# Side-chain replacements in an antibody Fv against methionine--tRNA ligase

The target was the tRNA-binding domain of methionine--tRNA ligase from *Methanothrix thermoacetophila*.

Target sequence: QFKALDLRVGTVLEAERIKGSDKLLRLIVDIGEKRQIVAGIAKMYKPEELVGRQVVVVANLEPVKIFGVESRGMLLAADINGDAVLLKPDKEVPAGCGIR

Starting Fv, numbered sequentially along each chain: VH: QVQLVQSGAEVKKPGASVKVSCKASGYTFILNVIHWVRQAPGQGLEWMGRIIIHLDLTKYAPRLQDRVTMTRDTSTSTVYMELSSLRSEDTAVYYCARGRDKYESIAYWGQGTTVTVSS VL: DVVMTQSPLSLPVTLGQPASISCKSSQSLLDSDGYTKLNWFQQRPGQSPRRLIYEASNRDSGVPDRFSGSGSGTDFTLKISRVEAEDVGVYYCMQNLDEVYTFGQGTRLEIK

This is the structural model for those sequences.
């Protein structure tokens, strides 16, 4: 079941708030290719602190449009009482690395 | 593999509400987008809305948005669709459906739940 | 909302002959990434719908190659090269371009 997920390390290239939502950010993430992702992390993260950060991406999700923005992935996070704290590699690695 | 199993048939009176469940079995519940589609007898398919599980984020068809609510319970891997202020025209088979991984939405369908609204 | 219009609504076909179903959208279904957000579904009598075609022309897994989809922009066609008895049912197009999805009215295919 773990191997059914397409998990990749990504590097955040762009981040911005989504108009109409207090909870959502639009990200462009390099996972060996550029991916647009809508993530519900605005409570914990400002866009400016995310650019250049590495994250873990689930890359094999159904694309869905949210406030006019297509999302093609999901970020993995630790859940602390409903707050999302993003996972990242302990050391910097190439964007697009698989996870085992 | 993921399967969508819906709750059983319901008979309701006008003005009541109905809550239909859709249980998604499988490892990947949080990753699903679940759609609801209904079909009145002898009629076509009508998209009602969808819920993005990991965001707990809904979008409803404009014709229904003041009467429909979709929720999820991650502990039971179940999505609920509730339709209020029922009328006879709400008599239909109600389907939940999900997309395949990275491809298209609305590929896999539940078995359907018949809701009959009669006075 | 994007309006999806199918024709014909009723399609009697002789067994073994081709069938063709038209679907027109009120606006282009081409998204910003170049994908055409048009799908075709088959509903056999008494069954849940089954997806046949996604992105206008891609057959789903397990769908016979006698089914093909074509078209772009606002005009789309589903073709069955040789109709078989199991093809009886209602066929729907559906757009998933934006957040709100819509279906065509359906085309009932019958063997005459």
């Amino acid at each position: 079941q773990f191997k059914a997920l397409d998990l990749r390390v990504g590097t955040v290239l762009e981040a911005e708030r989504i108009k109409g939502s207090d909870k959502l950010l639009r990200l462009i993430v390099d996972i060996g290719e550029k991916r647009q992702i809508v993530a519900g992390i605005a409570k914990m993260y400002k866009p400016e602190e995310l650019v250049g950060r590495q994250v873990v991406v689930v890359a094999n999700l159904e694309p869905v449009k949210i406030f006019g923005v297509e999302s093609r992935g999901m970020l993995l996070a630790a859940d602390i009482n409903g707050d999302a704290v993003l996972l990242k590699p302990d050391k910097e690695v190439p964007a697009g690395c698989g996870i085992r | 593999q993921v399967q969508l199993v819906q709750s059983g048939a319901e008979v309701k009176k006008p003005g009541a509400s109905v809550k239909v469940s859709c249980k998604a079995s499988g490892y990947t519940f949080i990753l699903n987008v679940i759609h609801w589609v209904r079909q009145a007898p002898g009629q076509g398919l009508e998209w009602m809305g969808r819920i993005i599980i990991h965001l707990d984020l809904t979008k409803y068809a404009p014709r229904l948005q003041d009467r429909v609510t979709m929720t999820r319970d991650t502990s039971t891997s179940t999505v609920y669709m509730e339709l209020s202020s029922l009328r006879s025209e709400d008599t239909a088979v109600y389907y939940c459906a999900r997309g395949r991984d990275k491809y298209e939405s609305i590929a896999y369908w539940g078995q359907g739940t018949t809701v009959t609204v009669s006075s | 909302d994007v309006v999806m219009t199918q024709s014909p609504l009723s399609l009697p076909v002789t067994l073994g002959q081709p069938a063709s179903i038209s679907c027109k959208s009120s606006q282009s279904l081409l998204d910003s990434d170049g994908y055409t957000k048009l799908n075709w579904f088959q509903q056999r009598p008494g069954q849940s719908p089954r997806r046949l075609i996604y992105e206008a022309s891609n057959r789903d897994s397990g769908v016979p190659d006698r089914f093909s989809g074509s078209g772009s922009g606002t005009d789309f066609t589903l073709k069955i090269s040789r109709v078989e008895a199991e093809d009886v049912g209602v066929y729907y197009c559906m757009q998933n371009l934006d957040e709100v999805y819509t279906f065509g009215q359906g085309t009932r295919l019958e063997i005459k």

All structures and effects on binding described here came from computational prediction, not from laboratory measurement.

## Step 1: VH L55N and S105I

The starting design, serving as the reference, was modified through VH L55N and S105I, and its predicted affinity fell sharply. VH Leu55 in CDR-H2 had rested against target Ala39, and VH Ser105 in CDR-H3 against target Glu62. The variant could not be placed reliably on the target. Either a polar amide at a nonpolar contact or a bulky hydrocarbon beside a carboxylate could have been responsible.

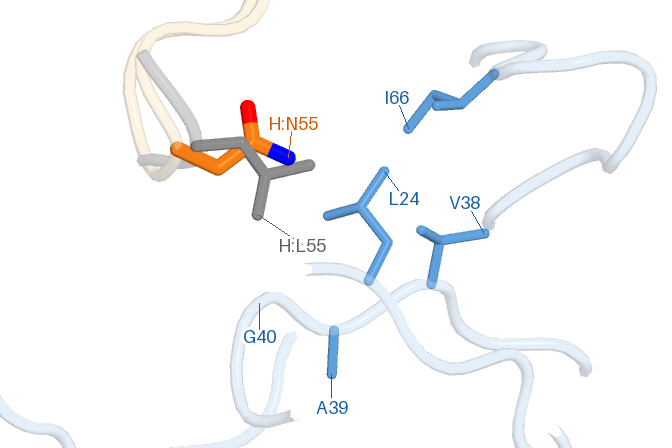
VH L55N overlaid on the reference pose near target Ala39, with the old side chain gray, the new one orange and target residues blue. The close-ups each come from a single predicted structure, whose polar contacts are dashed; some don't hold up in repeat predictions, and the text doesn't count them.

## Step 2: VL E99Q

VL E99Q probably impaired binding severely, according to the prediction. VL Glu99 in CDR-L3 had lain against target Lys65 and Ile66 and hydrogen-bonded to the backbone of Phe67. Glutamine has nearly the same shape yet gave no dependable complex, suggesting that the charged carboxylate, a stronger hydrogen-bond acceptor, mattered.

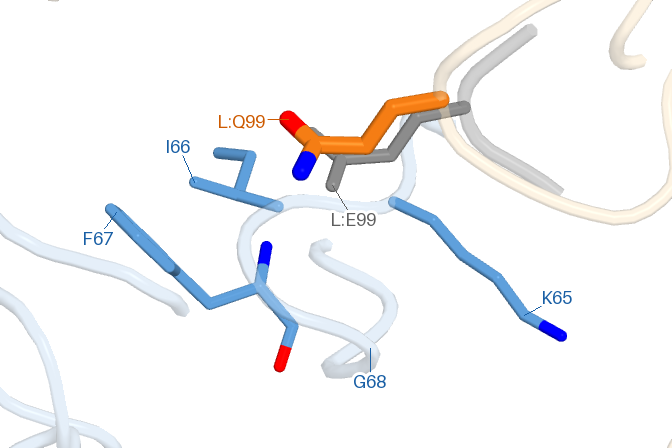
VL E99Q beside target Lys65, Ile66, Phe67 and Gly68.

## Step 3: VL E99L

Relative to the reference, VL E99L seemed to strongly disfavor complex formation in the model. No binding orientation was clearly supported. Leucine offers nonpolar surface, but its side chain cannot reproduce the hydrogen bond to target Phe67, which again pointed to the carboxylate.

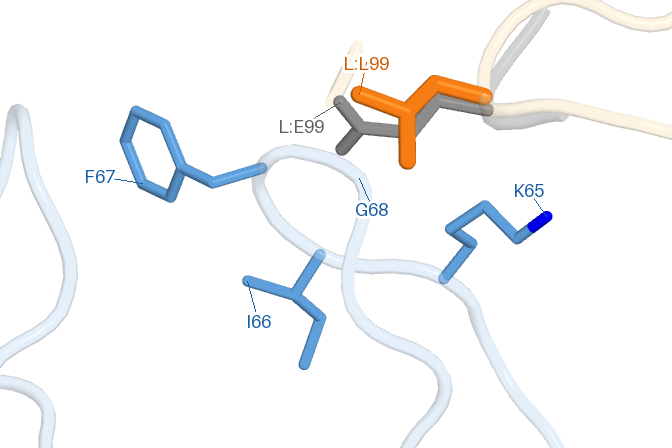
VL E99L overlaid on the reference pose, with target Lys65 through Gly68.

## Step 4: VH S105N and VL D98I

The binder with VH S105N and VL D98I was a much weaker predicted hit than the reference. VH Ser105 had contacted target Glu62, while VL Asp98 in CDR-L3 had formed a salt bridge with target Lys65. The variant's placement was uncertain. Losing the charge pair was one plausible cause, and crowding by the larger asparagine another.

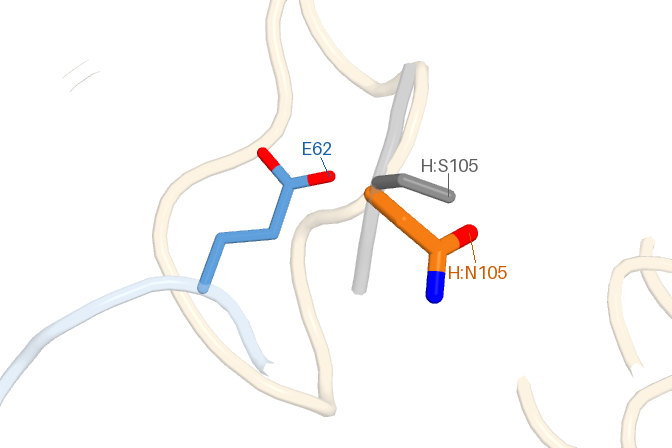
VH S105N overlaid on the reference pose beside target Glu62.

## Step 5: VH L55V

When the binder was modified through VH L55V, its computed affinity dropped steeply. No trustworthy pose remained. Valine is hydrophobic but shorter than leucine and branched nearer the backbone, so the contact with target Ala39 may have required leucine's reach and shape.

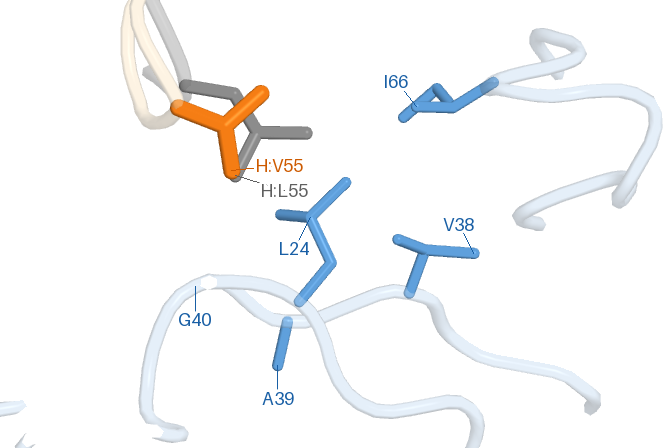
VH L55V with target Leu24, Val38, Ala39, Gly40 and Ile66.

## Step 6: VH Y27H

VH Y27H probably made little difference to predicted binding. VH Tyr27 in CDR-H1 had leaned on target Leu5, whereas histidine met target Gln1. One ring contact near the target's N-terminus apparently substituted for another, and the reference was kept.

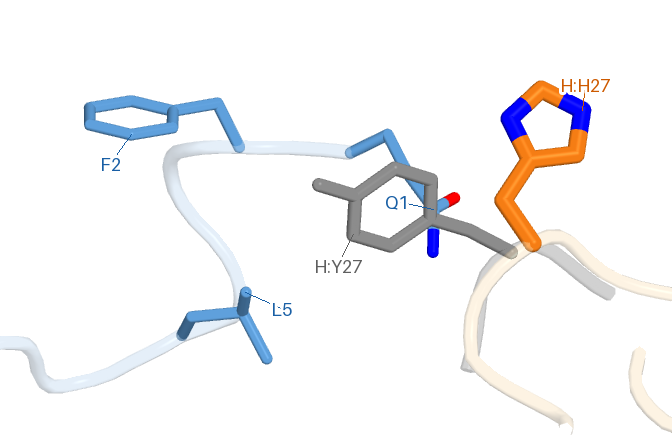
VH Y27H with target Gln1, Phe2 and Leu5.

## Step 7: VH Y103T

Relative to the reference, VH Y103T seemed to leave modelled complex formation unaffected. VH Tyr103 in CDR-H3 had only grazed target Pro63, and threonine grazed both Glu62 and Pro63.

Elsewhere, target Glu62 exchanged its hydrogen bond with VH His35 for one with the backbone of VH Val33. VH His54 gained contact with target Leu61, while VH Leu31 left target Val58 and Met74. These changes may have offset each other, and the replacement was not retained.

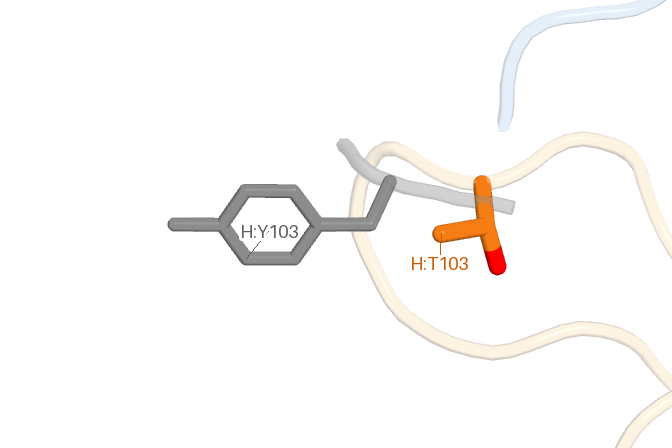
VH Y103T, with no target residue near enough to be drawn.

## Step 8: VH L57W

The binder with VH L57W was predicted to be a far weaker hit than the reference. VH Leu57 in CDR-H2 had made a hydrophobic contact with target Ile66. The much larger indole may not have fitted there, although the modelled complex was too uncertain to show a clash.

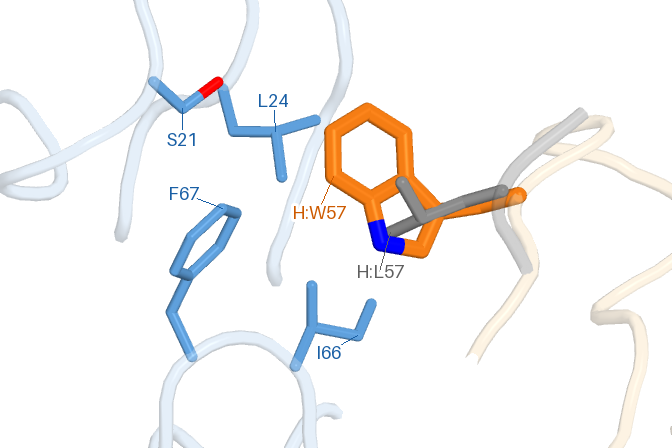
VH L57W with target Ser21, Leu24, Ile66 and Phe67.

## Step 9: VH I106K and VL E99W

The binder was altered through VH I106K and VL E99W, and its expected affinity fell greatly. No convincing arrangement emerged. Tryptophan removed the carboxylate that had bonded to target Phe67, consistent with steps 2 and 3. However, although VH Ile106 in CDR-H3 had made no lasting target contact, a lysine there could also have disturbed the loop.

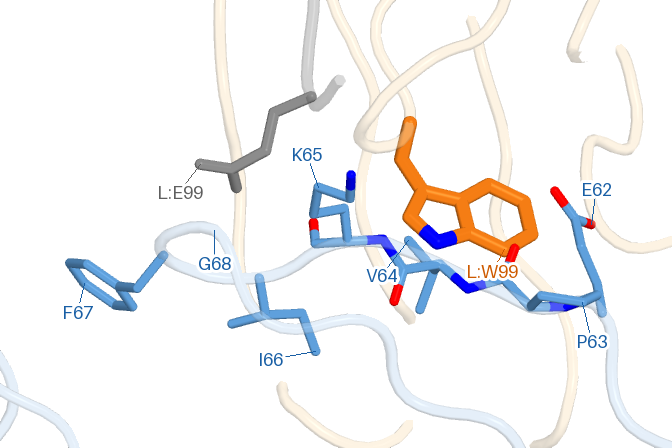
VL E99W overlaid on the reference pose, with target Glu62 through Gly68.

## Step 10: VH Y103I

VH Y103I probably improved binding, as modelled, and this variant became the reference. Isoleucine, like tyrosine, only brushed target Pro63, but the pose shifted. VH Leu31 traded target Val58 and Met74 for Asn60 and formed a backbone-to-backbone hydrogen bond with target Glu62. That glutamate also gained a bond to the VH Val33 backbone and lost the one to VH His35.

Threonine had produced much of this rearrangement without benefit, but not the new VH Leu31 contacts. The gain was therefore plausibly indirect, arising from how CDR-H1 sat on the target.

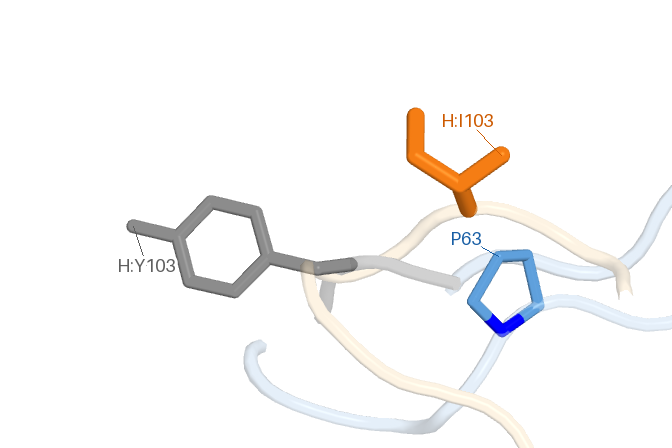
VH Y103I beside target Pro63.

## Step 11: VH H54Y

Relative to the new reference, VH H54Y seemed to disfavor complex formation in the prediction. At this CDR-H2 position, both rings lay against target Leu61 and Met74. With tyrosine, however, VH Ile30 lost target Met74, and VH Leu31 returned to target Val58, giving up Asn60 and the backbone bond to Glu62. The larger ring may have nudged CDR-H1 out of its new seat.

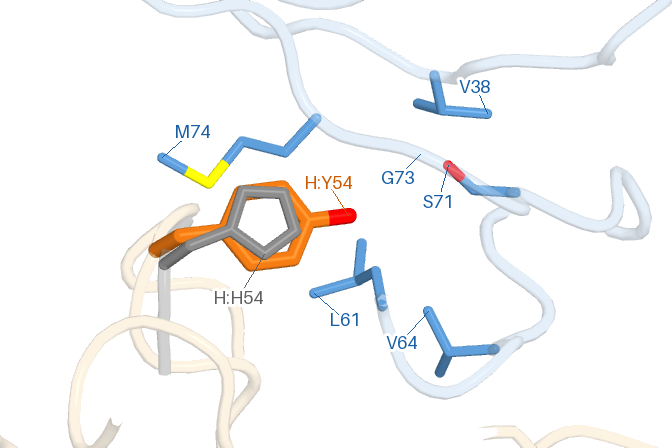
VH H54Y with target residues including Leu61, Val64 and Met74.

## Step 12: VH Y27N and T28L

The binder with VH Y27N and T28L was a much weaker computed hit than the reference. In the shifted pose, VH Tyr27 had contacted target Lys3 and Ala4 and hydrogen-bonded to the Lys3 backbone; the shorter asparagine made no persistent contact. VH Leu28 reached target Leu5, which threonine had not.

VH Leu31 again lost target Asn60 and its Glu62 bond, and VH Glu104 lost a hydrogen bond to the target Lys65 backbone. The added hydrophobic contact apparently could not compensate, though neither replacement could be blamed alone.

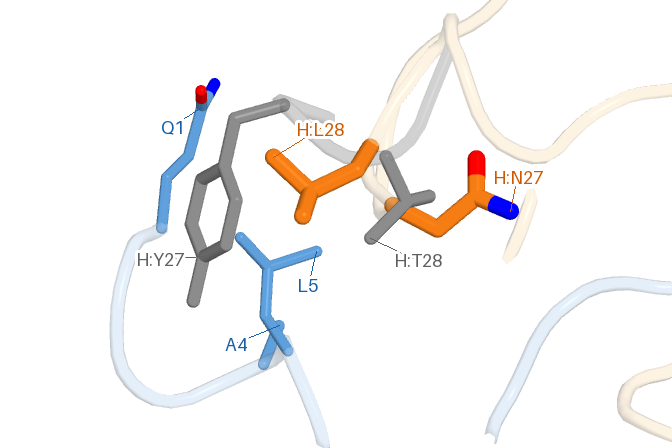
VH Y27N and T28L near target Gln1, Ala4 and Leu5, with the old binder overlaid on the new pose.

## Step 13: VH H54L

With the binder modified through VH H54L, predicted affinity declined sharply. VH His54 had rested on target Leu61 and Met74, and although leucine is nonpolar like both, the variant found no well-defined pose. Together with step 11, this suggested a preference for a small, flat, polar ring.

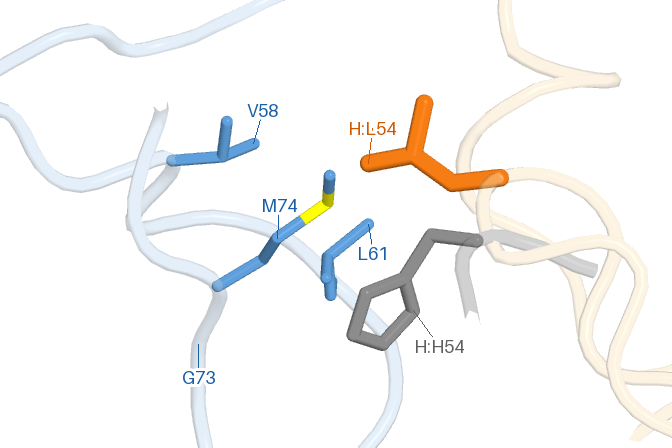
VH H54L with target Val58, Leu61, Gly73 and Met74.

## Step 14: VH R100D

VH R100D probably improved binding greatly, by the prediction, and joined Y103I in the reference. VH Arg100 in CDR-H3 had not consistently touched the target, and aspartate only skimmed target Glu62, a residue of like charge. The backbone hydrogen bond from VH Gly99 to that glutamate was lost. The contacts did not explain this gain.

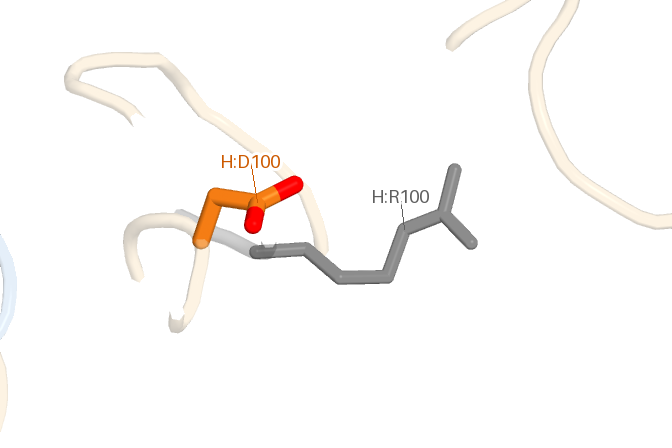
VH R100D, with no target residue near enough to be drawn.

## Step 15: VH L31T

Relative to the reference, VH L31T seemed to heavily disfavor predicted complex formation. VH Leu31 in CDR-H1 had nestled against target Leu5, Asn60 and Leu61 while its backbone bonded to that of Glu62. The variant lacked a reliable pose. The smaller, polar threonine presumably could not supply the hydrophobic contact that held this backbone in place.

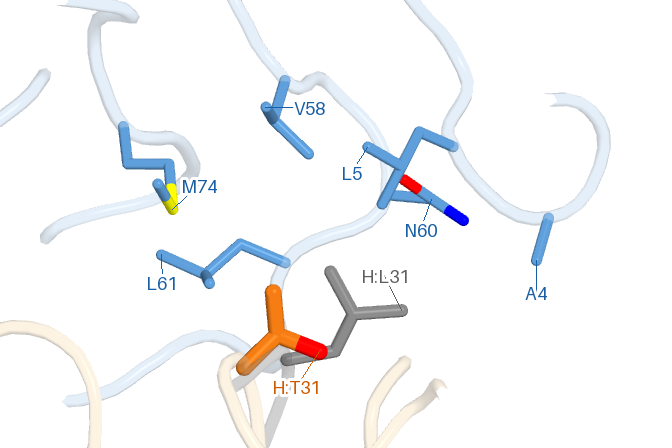
VH L31T overlaid on the reference pose, with target residues including Leu5, Asn60 and Leu61.

## Step 16: VH N32H and I52V

The binder with VH N32H and I52V was a stronger predicted hit than the reference, and both replacements were kept. In CDR-H1, histidine contacted and hydrogen-bonded to target Glu62, as asparagine had. In CDR-H2, the smaller valine kept target Val64 but released Ile66.

Meanwhile, VH Leu57 regained target Ile66, and VH Arg50 took over from VH Glu104 in bonding to the target Lys65 backbone. VH Ile30 lost target Met74. Valine may have let CDR-H2 settle, or histidine may have suited the glutamate better, but their effects were not separated.

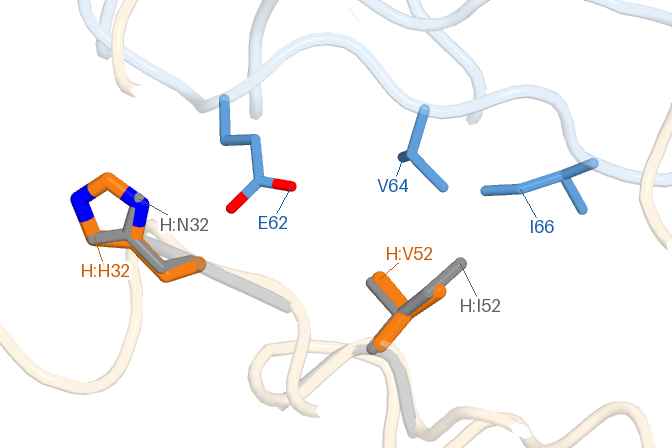
VH I52V and N32H with target Glu62, Val64 and Ile66.

## The design with VH N32H, I52V, R100D and Y103I

The best design overall carried these four replacements. It was predicted to bind far better than the starting Fv, with a confidently modelled interface.

Final sequence: VH: QVQLVQSGAEVKKPGASVKVSCKASGYTFILHVIHWVRQAPGQGLEWMGRIVIHLDLTKYAPRLQDRVTMTRDTSTSTVYMELSSLRSEDTAVYYCARGDDKIESIAYWGQGTTVTVSS VL: DVVMTQSPLSLPVTLGQPASISCKSSQSLLDSDGYTKLNWFQQRPGQSPRRLIYEASNRDSGVPDRFSGSGSGTDFTLKISRVEAEDVGVYYCMQNLDEVYTFGQGTRLEIK

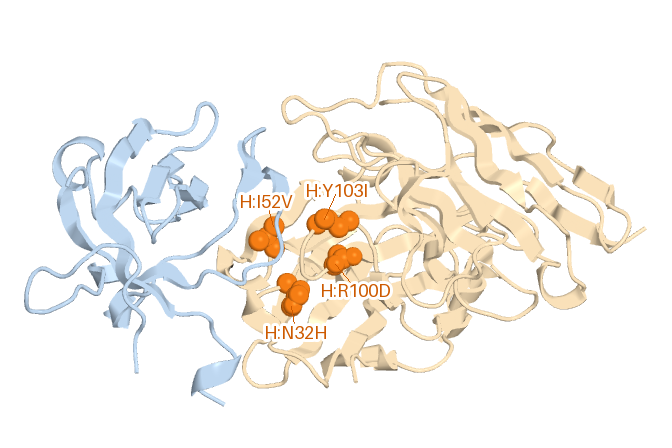
The whole final complex, with the target pale blue, the binder pale orange and side chains that differ from the start as orange spheres.

## What the predictions favored

The predictions favored a binder that followed the target from Leu61 to Phe67. Target Glu62 was held by VH His32 and the backbones of VH Leu31 and Val33. VH Arg50 and the VL Leu97 backbone bonded to target Lys65, and VL Glu99 to the target Phe67 backbone.

Around these bonds, the preferred side chains were leucine at VH 31 against target Leu5 and Leu61, histidine at VH 54 against target Leu61 and Met74, and modest aliphatic residues at VH 33, 52 and 57 against target Val64 and Ile66. Aspartate at VH 100 and isoleucine at VH 103 were also favored, despite minimal direct contact.

The predictions argued against removing the carboxylate at VL 99, shortening the leucines at VH 31 or 55, placing tryptophan at VH 57, or exchanging VH His54 for a larger ring or an aliphatic side chain.